Designing a minibinder against a Vibrio SmpA/OmlA lipoprotein

A phenylalanine on a β-strand marks this site on the target, a Vibrio lipoprotein containing an SmpA/OmlA domain. An 89-residue minibinder meets it with a helix and a strand of its own. Every structure here is a computer model, and the effects on binding are predicted from those models, not measured.

Target: MKKIILLPALATIALSGCTSPAVQAQNAFARDLAEITNVKQAADILGMPTGKRTLLGKDVYTWQSSRNSQAIKFGFNDFGNLRPESQIINVRCKVELITVENSLDVESRTYDGSVDGCQTYISLLNNFYYSNHPAEDPRKDLATYTDDDFDPDFDW

Starting binder: SISFSPEVREAIEIALNLLLKQYGIDEDVDVDYDDNTATVKVGDDYEVKVVQEDDDDDDDDEVRLTMYFLDKNGNIIDEIPIFIDLDDN

Predicted starting complex, target first:
């Protein structure tokens, strides 16, 4: 039996206020995406674009991903007990780069998707950002930290 | 303060146990409840944070939370939406 004790947080999470982990991840994603200057560079980091179109002389390159993820839904059963149930949800990400006319140079960057949906692109861009900004990398002290401590493929 | 109700705390604790079991973690943990968040330190290297989502509609039938499994740098390892239907009492 696990004992759960209510303790007040000693401001360990909110040093700078009420920013959620999702908002922090989205801000980092936008920061990291801003470091991409060229579509060839983007392809080296994110993989080949899944689509391309031309609009008013400018090329729009698209990266899309979609996968199933899981959520937990709680309801009361017939005995009044709270019961969890796994739900499958679909999460998506779209990243678009608009180039300067007749060029691979990026002039505009957008994305659409939840943090969960964009997680693969977020991770790739985060690694790219720190390769250019090693002094800002909070993971320097974790250089020997391995993926063995993390398994992203949960079956619920 | 608007802390989590007993029913919501029970759901959080069940979901937390499922998450920790899935990652092979068998630790006694203390959940720290605040107005809209619940926080758990998991050893020296990880943290679980549960955030109640903003509810601007007037539908009180469902509580929406997101459970984040975080590394020590605050990176999201896993993100699990939680929905709690309180009308089936």
């Amino acid at each position: 039996m696990k004992k759960i004790i209510l303790l007040p947080a000693l401001a360990t999470i909110a040093l700078s206020g009420c920013t959620s982990p999702a908002v922090q991840a989205q801000n980092a994603f936008a920061r990291d995406l801003a470091e991409i200057t060229n579509v060839k560079q983007a392809a080296d980091i994110l993989g080949m674009p899944t689509g391309k179109r031309t609009l008013l002389g400018k090329d729009v390159y698209t990266w899309q991903s979609s996968r199933n993820s899981q959520a937990i839904k709680f309801g009361f059963n017939d005995f009044g007990n709270l019961r969890p149930e796994s739900q499958i949800i679909n999460v998506r990400c779209k990243v678009e780069l608009i180039t300067v006319e007749n060029s691979l140079d990026v002039e505009s960057r957008t994305y659409d998707g939840s943090v969960d949906g964009c997680q693969t692109y977020i991770s790739l861009l985060n690694n790219f950002y720190y390769s250019n900004h090693p002094a800002e990398d909070p993971r320097k002290d974790l250089a020997t930290y391995t993926d063995d401590d993390f398994d992203p493929d949960f079956d619920w | 303060s608007i802390s989590f109700s007993p029913e919501v705390r029970e759901a959080i604790e069940i979901a937390l146990n499922l998450l920790l079991k899935q990652y092979g973690i068998d630790e006694d943990v203390d959940v720290d409840y605040d107005d809209n968040t619940a926080t758990v330190k998991v050893g020296d290297d990880y943290e679980v944070k549960v955030v109640q989502e903003d509810d601007d509609d007037d539908d009180d039938d469902e509580v929406r939370l997101t459970m984040y499994f975080l590394d020590k740098n605050g990176n999201i390892i896993d993100e699990i939406p939680i929905f709690i239907d309180l009308d089936d009492n």

At the outset, the binder's fourth strand forms backbone hydrogen bonds with target Ile72 and Phe74, and its first helix covers target Phe74, Leu82 and Pro84. Its middle strands rest against target Pro21. Each mutant is compared with the parent, meaning the best design so far, and all changes are in the binder.

1. Imagine a mutant that differs from the parent only by D88N. How would its affinity compare? Prediction: roughly unchanged. Binder Asp88, in the loop after the fourth strand, lies against target Phe76. Asparagine is similar in size but uncharged, and it hydrogen-bonds to that residue's backbone instead. Trading one contact for another seems to gain little, and the parent stays.

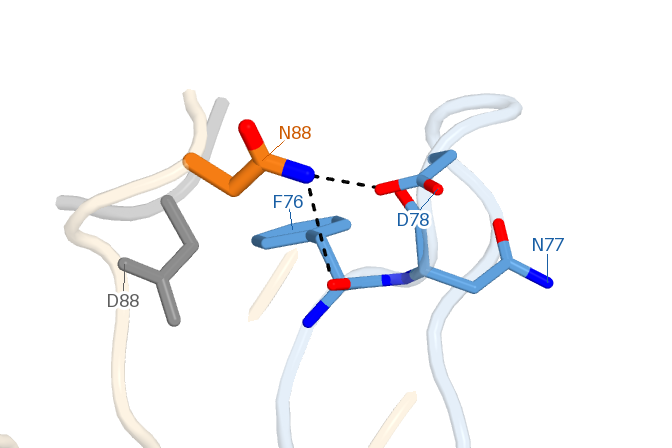
D88N beside target Phe76, Asn77 and Asp78, with the old side chain gray, the new one orange and target residues blue. Throughout, dashed lines are the polar contacts of just the one model drawn; the text goes by what most predictions agree on, which may be fewer bonds.

2. True or false: Q22V+T39M+Y68I+N73W binds less tightly than the parent. Prediction: true, by a wide margin. In the parent, binder Tyr68 on the third strand covers target Pro21 and Ala22, and binder Asn73 in the following loop touches target Pro138. The other two positions make no lasting contact. The mutant cannot be placed reliably, so its contacts are unknown. Losing an aromatic ring that suits proline may matter, but no change is isolated and none is kept.

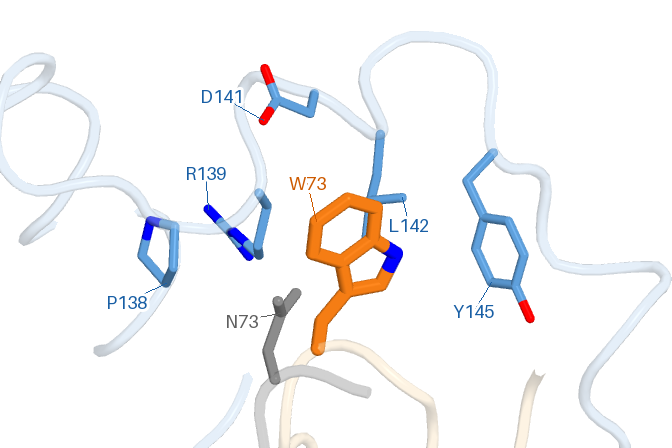
N73W, overlaid on the parent's pose, near target Pro138, Arg139 and Leu142.

3. Suppose E10L+D30V+I77L+I80F were present. Would this become a poorer binder? Prediction: yes, much poorer. Binder Ile80, on the paired strand, sits against target Ile72, a contact that phenylalanine loses. Binder Tyr68 also leaves target Ala22. Leu10 in the helix touches target Leu82 as glutamate did, while binder positions 30 and 77 have no steady partner. The rigid ring may fit badly at position 80, though the other changes could share the blame. The parent stands.

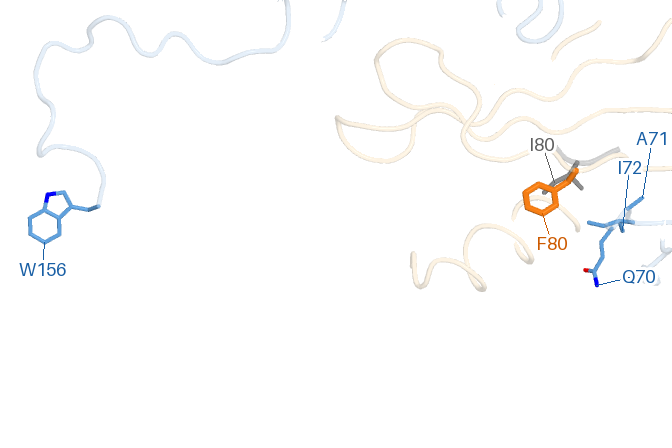
I80F with target Gln70, Ala71 and Ile72.

4. How would affinity compare if I84K were the only change? Prediction: far lower. Binder Ile84, on the fourth strand, leans on target Phe74. Lysine still touches that ring and also reaches target Phe76, but binder Leu18 loses hold of target Pro84. The likely problem is a charge in a greasy cluster, where shedding water is costly. Reaching an extra residue does not compensate, and isoleucine stays.

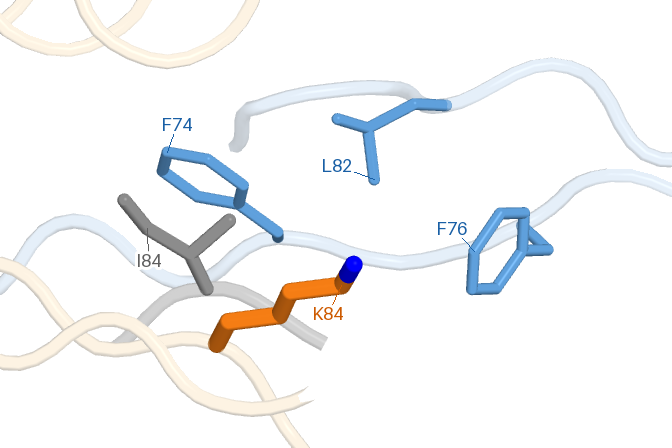
I84K among target Phe74, Phe76 and Leu82.

5. True or false: A15S+N36P+D88Q weakens binding. Prediction: false; binding is roughly equal. Binder Ala15 in the helix nestles against target Phe74, whereas the more polar serine only grazes that ring and target Ile72. Binder Gln88 keeps the contact with target Phe76, and loop position 36 stays clear of the target. These modest differences seem either harmless or mutually offsetting, so the parent remains.

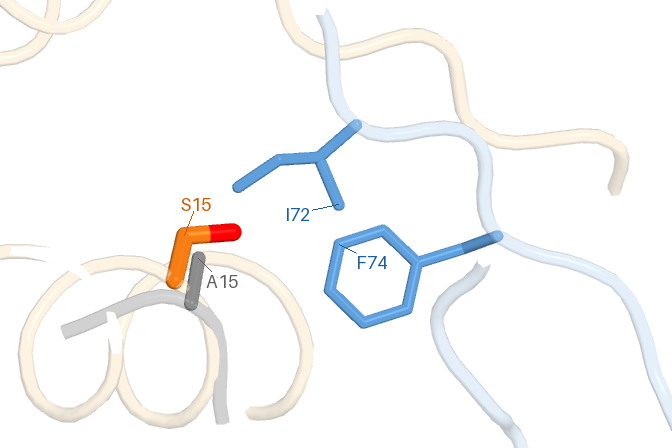
A15S next to target Ile72 and Phe74.

6. With D78E, would this be a poorer binder? Prediction: no, about as good as before. Binder position 78 is on the fourth strand, but neither aspartate nor glutamate holds a contact with the target. Lengthening the side chain by one carbon preserves its charge and finds no partner. The change is not adopted.

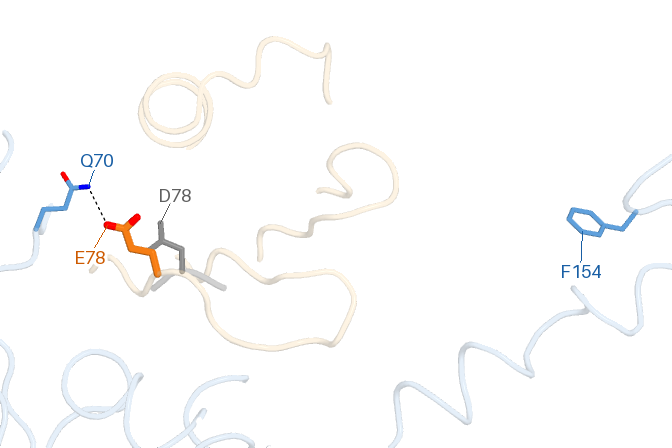
D78E near target Gln70 and Phe154.

7. Picture the parent with Y23F+Y46E+Y68E+E79M. What happens to affinity? Prediction: it falls sharply. Parent Tyr68 covers target Pro21 and Ala22, and parent Glu79, on the fourth strand, touches target Asp116 and hydrogen-bonds to its backbone. Binder Tyr23 and Tyr46 lie outside the interface. No dependable pose emerges for the mutant. Glutamate is a plausible mismatch for the nonpolar proline patch, but the changes could also disturb the binder's fold. All are dropped.

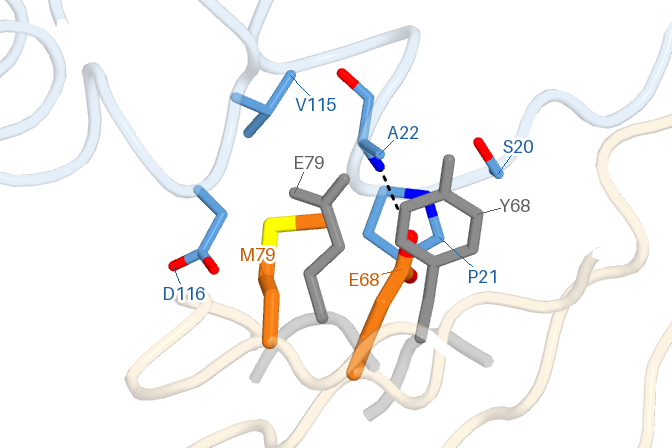
E79M and Y68E with target Pro21, Ala22, Val115 and Asp116.

8. True or false: A11Y+I25W+I80F+I84Y binds less tightly. Prediction: true, far less tightly. Binder Ala11 and Ile84 meet target Phe74 from the helix and strand respectively, Ile80 meets target Ile72, and loop residue Ile25 has no regular partner. With large rings at all four positions, the model settles on no trustworthy arrangement. Crowding around target Phe74 is a reasonable guess, and I80F again appears in a setback. The parent is retained.

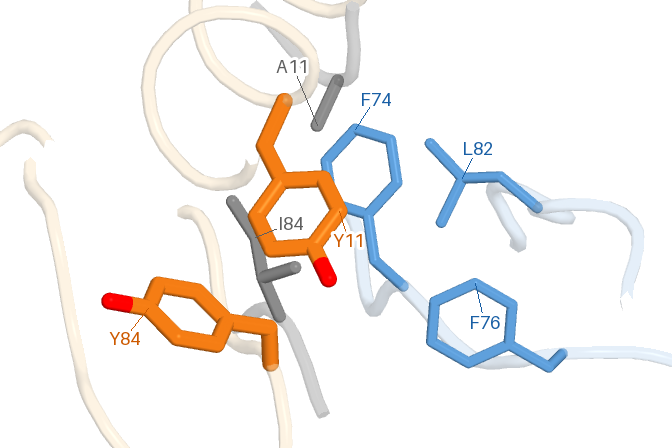
A11Y and I84Y around target Phe74, Phe76 and Leu82.

9. Suppose the binder carried I2L+N73Y+N75E+D88Q. Would it bind more poorly? Prediction: no, better. In the loop between the binder's third and fourth strands, Asn73 touches only target Pro138, while tyrosine spreads across target Pro138, Arg139 and Leu142. Binder position 75, previously unengaged, now forms a salt bridge with target Arg139. Binder Leu2 makes no contact, and Gln88 stays on target Phe76. The two changes that gain contacts probably explain the improvement, though neither is tested alone. This mutant becomes the parent, with all four changes.

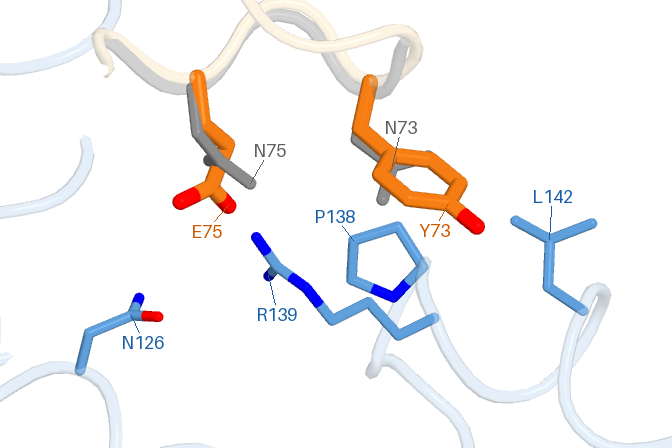
N73Y and N75E with target Asn126, Pro138, Arg139 and Leu142.

10. Imagine the new parent altered only by E79V. How would its affinity compare? Prediction: higher. Binder Glu79 hydrogen-bonds to the backbone of target Asp116, but also brings a negative charge close to that acidic residue. Valine gives up the bond and keeps the contact. Relief of charge repulsion, perhaps helped by valine's preference for strands, appears to outweigh the lost bond. E79V is carried forward.

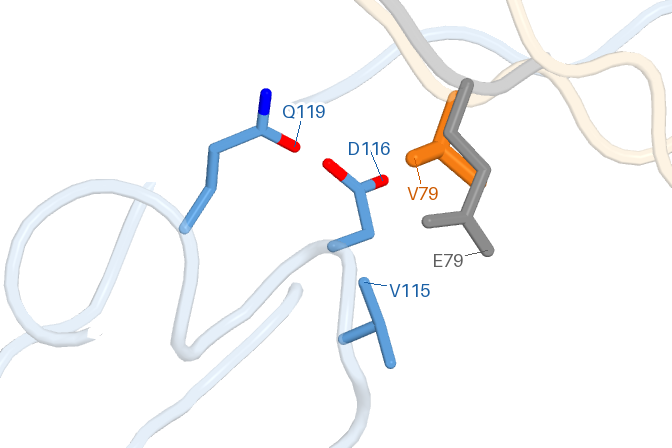
E79V beside target Val115, Asp116 and Gln119.

11. True or false: E7K+E10W+Y68H+Q88N reduces binding. Prediction: true. In the binder's helix, Lys7 rests on target Phe76, which glutamate only brushes, and Trp10 adds target Asn81 to the existing contact with target Leu82. Binder Asn88 adds a hydrogen bond to the backbone of target Phe76, and binder Ile14 picks up target Leu82. However, binder His68 keeps target Pro21 but loses Ala22, and the binder shifts position. The new contacts may come at the expense of overall fit. None of these changes is kept.

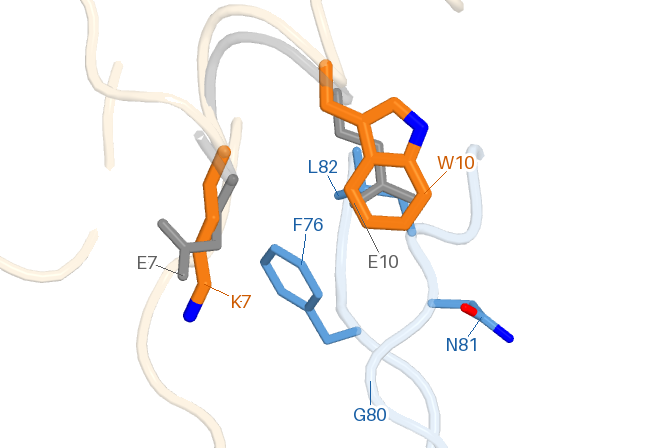
E10W and E7K near target Phe76, Asn81 and Leu82.

12. Would Y23R+V79I+F83Y make a poorer binder? Prediction: no, a comparable one. Binder Ile79 reaches target Val115 and Gln119 as well as Asp116. On the same strand, Tyr83 matches phenylalanine's contacts with target Ala71 and Lys73 and preserves the backbone pairing. Binder position 23 remains unengaged. Elsewhere, binder Leu86 gains target Phe76, while binder Asp71 loses a salt bridge to target Arg139. Gains and losses may cancel, and the parent is unchanged.

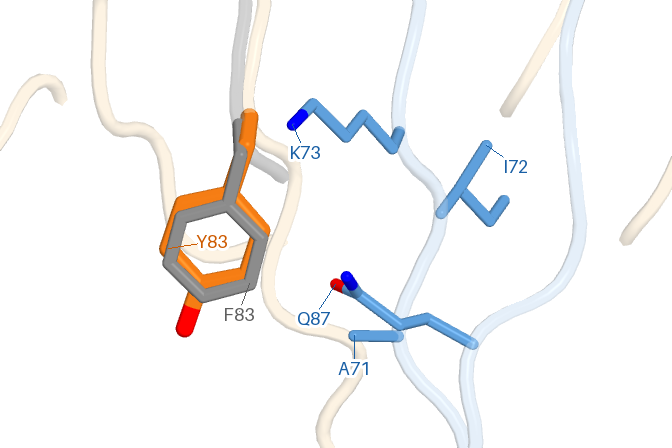
F83Y with target Ala71, Ile72 and Lys73.

13. Consider L70M+V79L+F83Y. Where would its affinity stand? Prediction: about level with the parent's. Binder Met70, on the third strand, meets target Pro21 as leucine does, and Leu79 adds target Val115 to its contact with Asp116. This time binder Tyr83 retains the backbone bonds but lets go of target Ala71 and Lys73. Binder Ile80 picks up target Ala71, while binder Asp78 comes near the like-charged target Asp116. These conservative swaps seem to redistribute contacts without net benefit, and they are set aside.

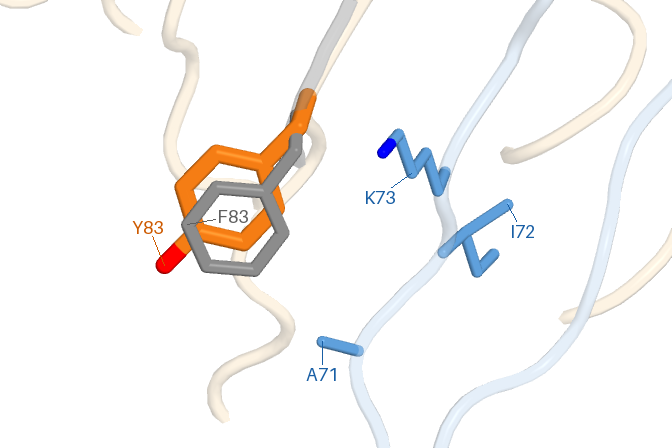
F83Y alongside target Ala71, Ile72 and Lys73.

14. True or false: E47I+D78Q+I82L binds less tightly. Prediction: false; it binds more tightly. On the paired strand, binder Ile82 touches target Phe74, whereas leucine, which branches farther from the backbone, also reaches target Ile72. Binder Ile80 gains target Ala71. Binder Gln78 skims target Gln70 and Gln119, where aspartate skims only the latter, and position 47 on the second strand has no partner. Closer nonpolar packing is a likely contributor, although removing two negative charges may also help. The three changes together give the new parent.

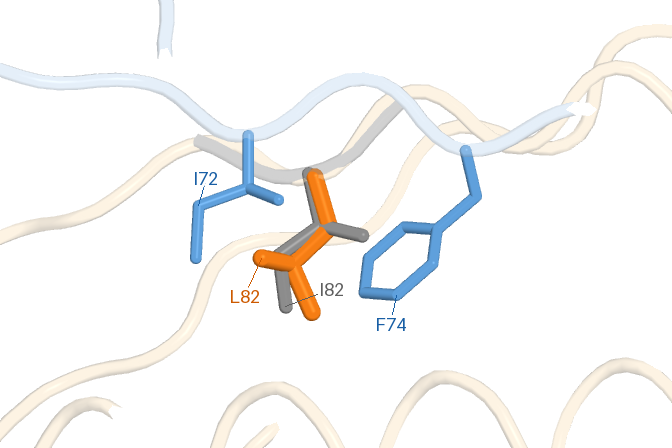
I82L with target Ile72 and Phe74.

15. Suppose A15K+Y68T+Y73N were present. Would binding suffer? Prediction: yes, severely. The changes affect three separate patches: binder Ala15 on target Phe74, Tyr68 on target Pro21 and Ala22, and Tyr73 on target Pro138, Arg139 and Leu142. No convincing complex is obtained. A long, charged lysine may crowd the phenylalanine while both tyrosine surfaces are lost, but these effects cannot be separated. The parent holds.

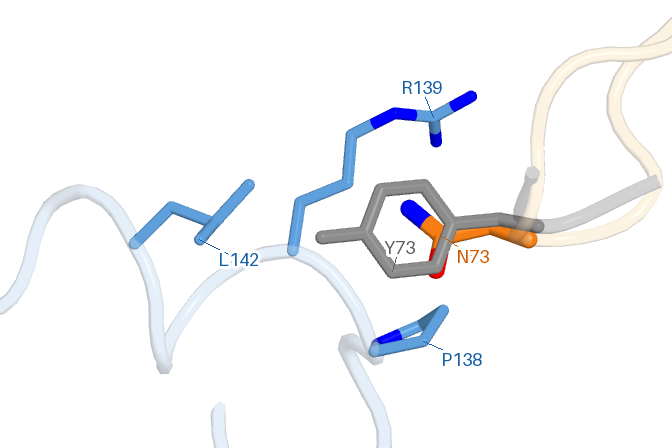
Y73N, superimposed on the parent's pose, by target Pro138, Arg139 and Leu142.

The best design overall is mutant 14, which carries I2L+E47I+N73Y+N75E+D78Q+E79V+I82L+D88Q. It is predicted to bind far better than the starting design, and its interface is modelled with confidence.

Final binder: SLSFSPEVREAIEIALNLLLKQYGIDEDVDVDYDDNTATVKVGDDYIVKVVQEDDDDDDDDEVRLTMYFLDKYGEIIQVIPLFIDLDQN

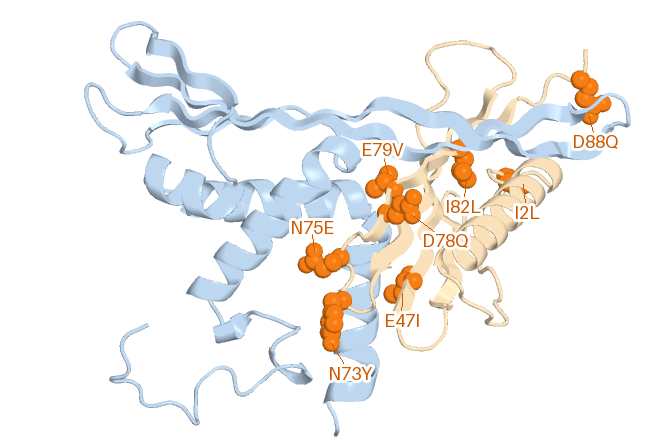
The whole final complex, with the target pale blue, the binder pale orange and side chains that differ from the start shown as orange spheres.

The predictions favor a binder that pairs its backbone with target Ile72 and Phe74 through positions 81, 83 and 85, then surrounds those target side chains with nonpolar ones. Binder Ile80, Leu82 and Ile84 do this from the strand, joined by Ile14 and the small Ala11 and Ala15 from the helix. Binder Tyr68 suits target Pro21 and Ala22: every mutant replacing it fares worse, though always alongside other changes.

Around this core, the models favor tyrosine at binder position 73 and glutamate at 75 to engage target Arg139, and an aliphatic residue such as valine at 79 opposite target Asp116. Binder position 88 appears tolerant, as does 83 for tyrosine. The clearest things to avoid are lysine at 84 and glutamate at 79. Bulky rings at 11, 80 or 84 and lysine at 15 also look unpromising, on the weaker evidence of combined changes.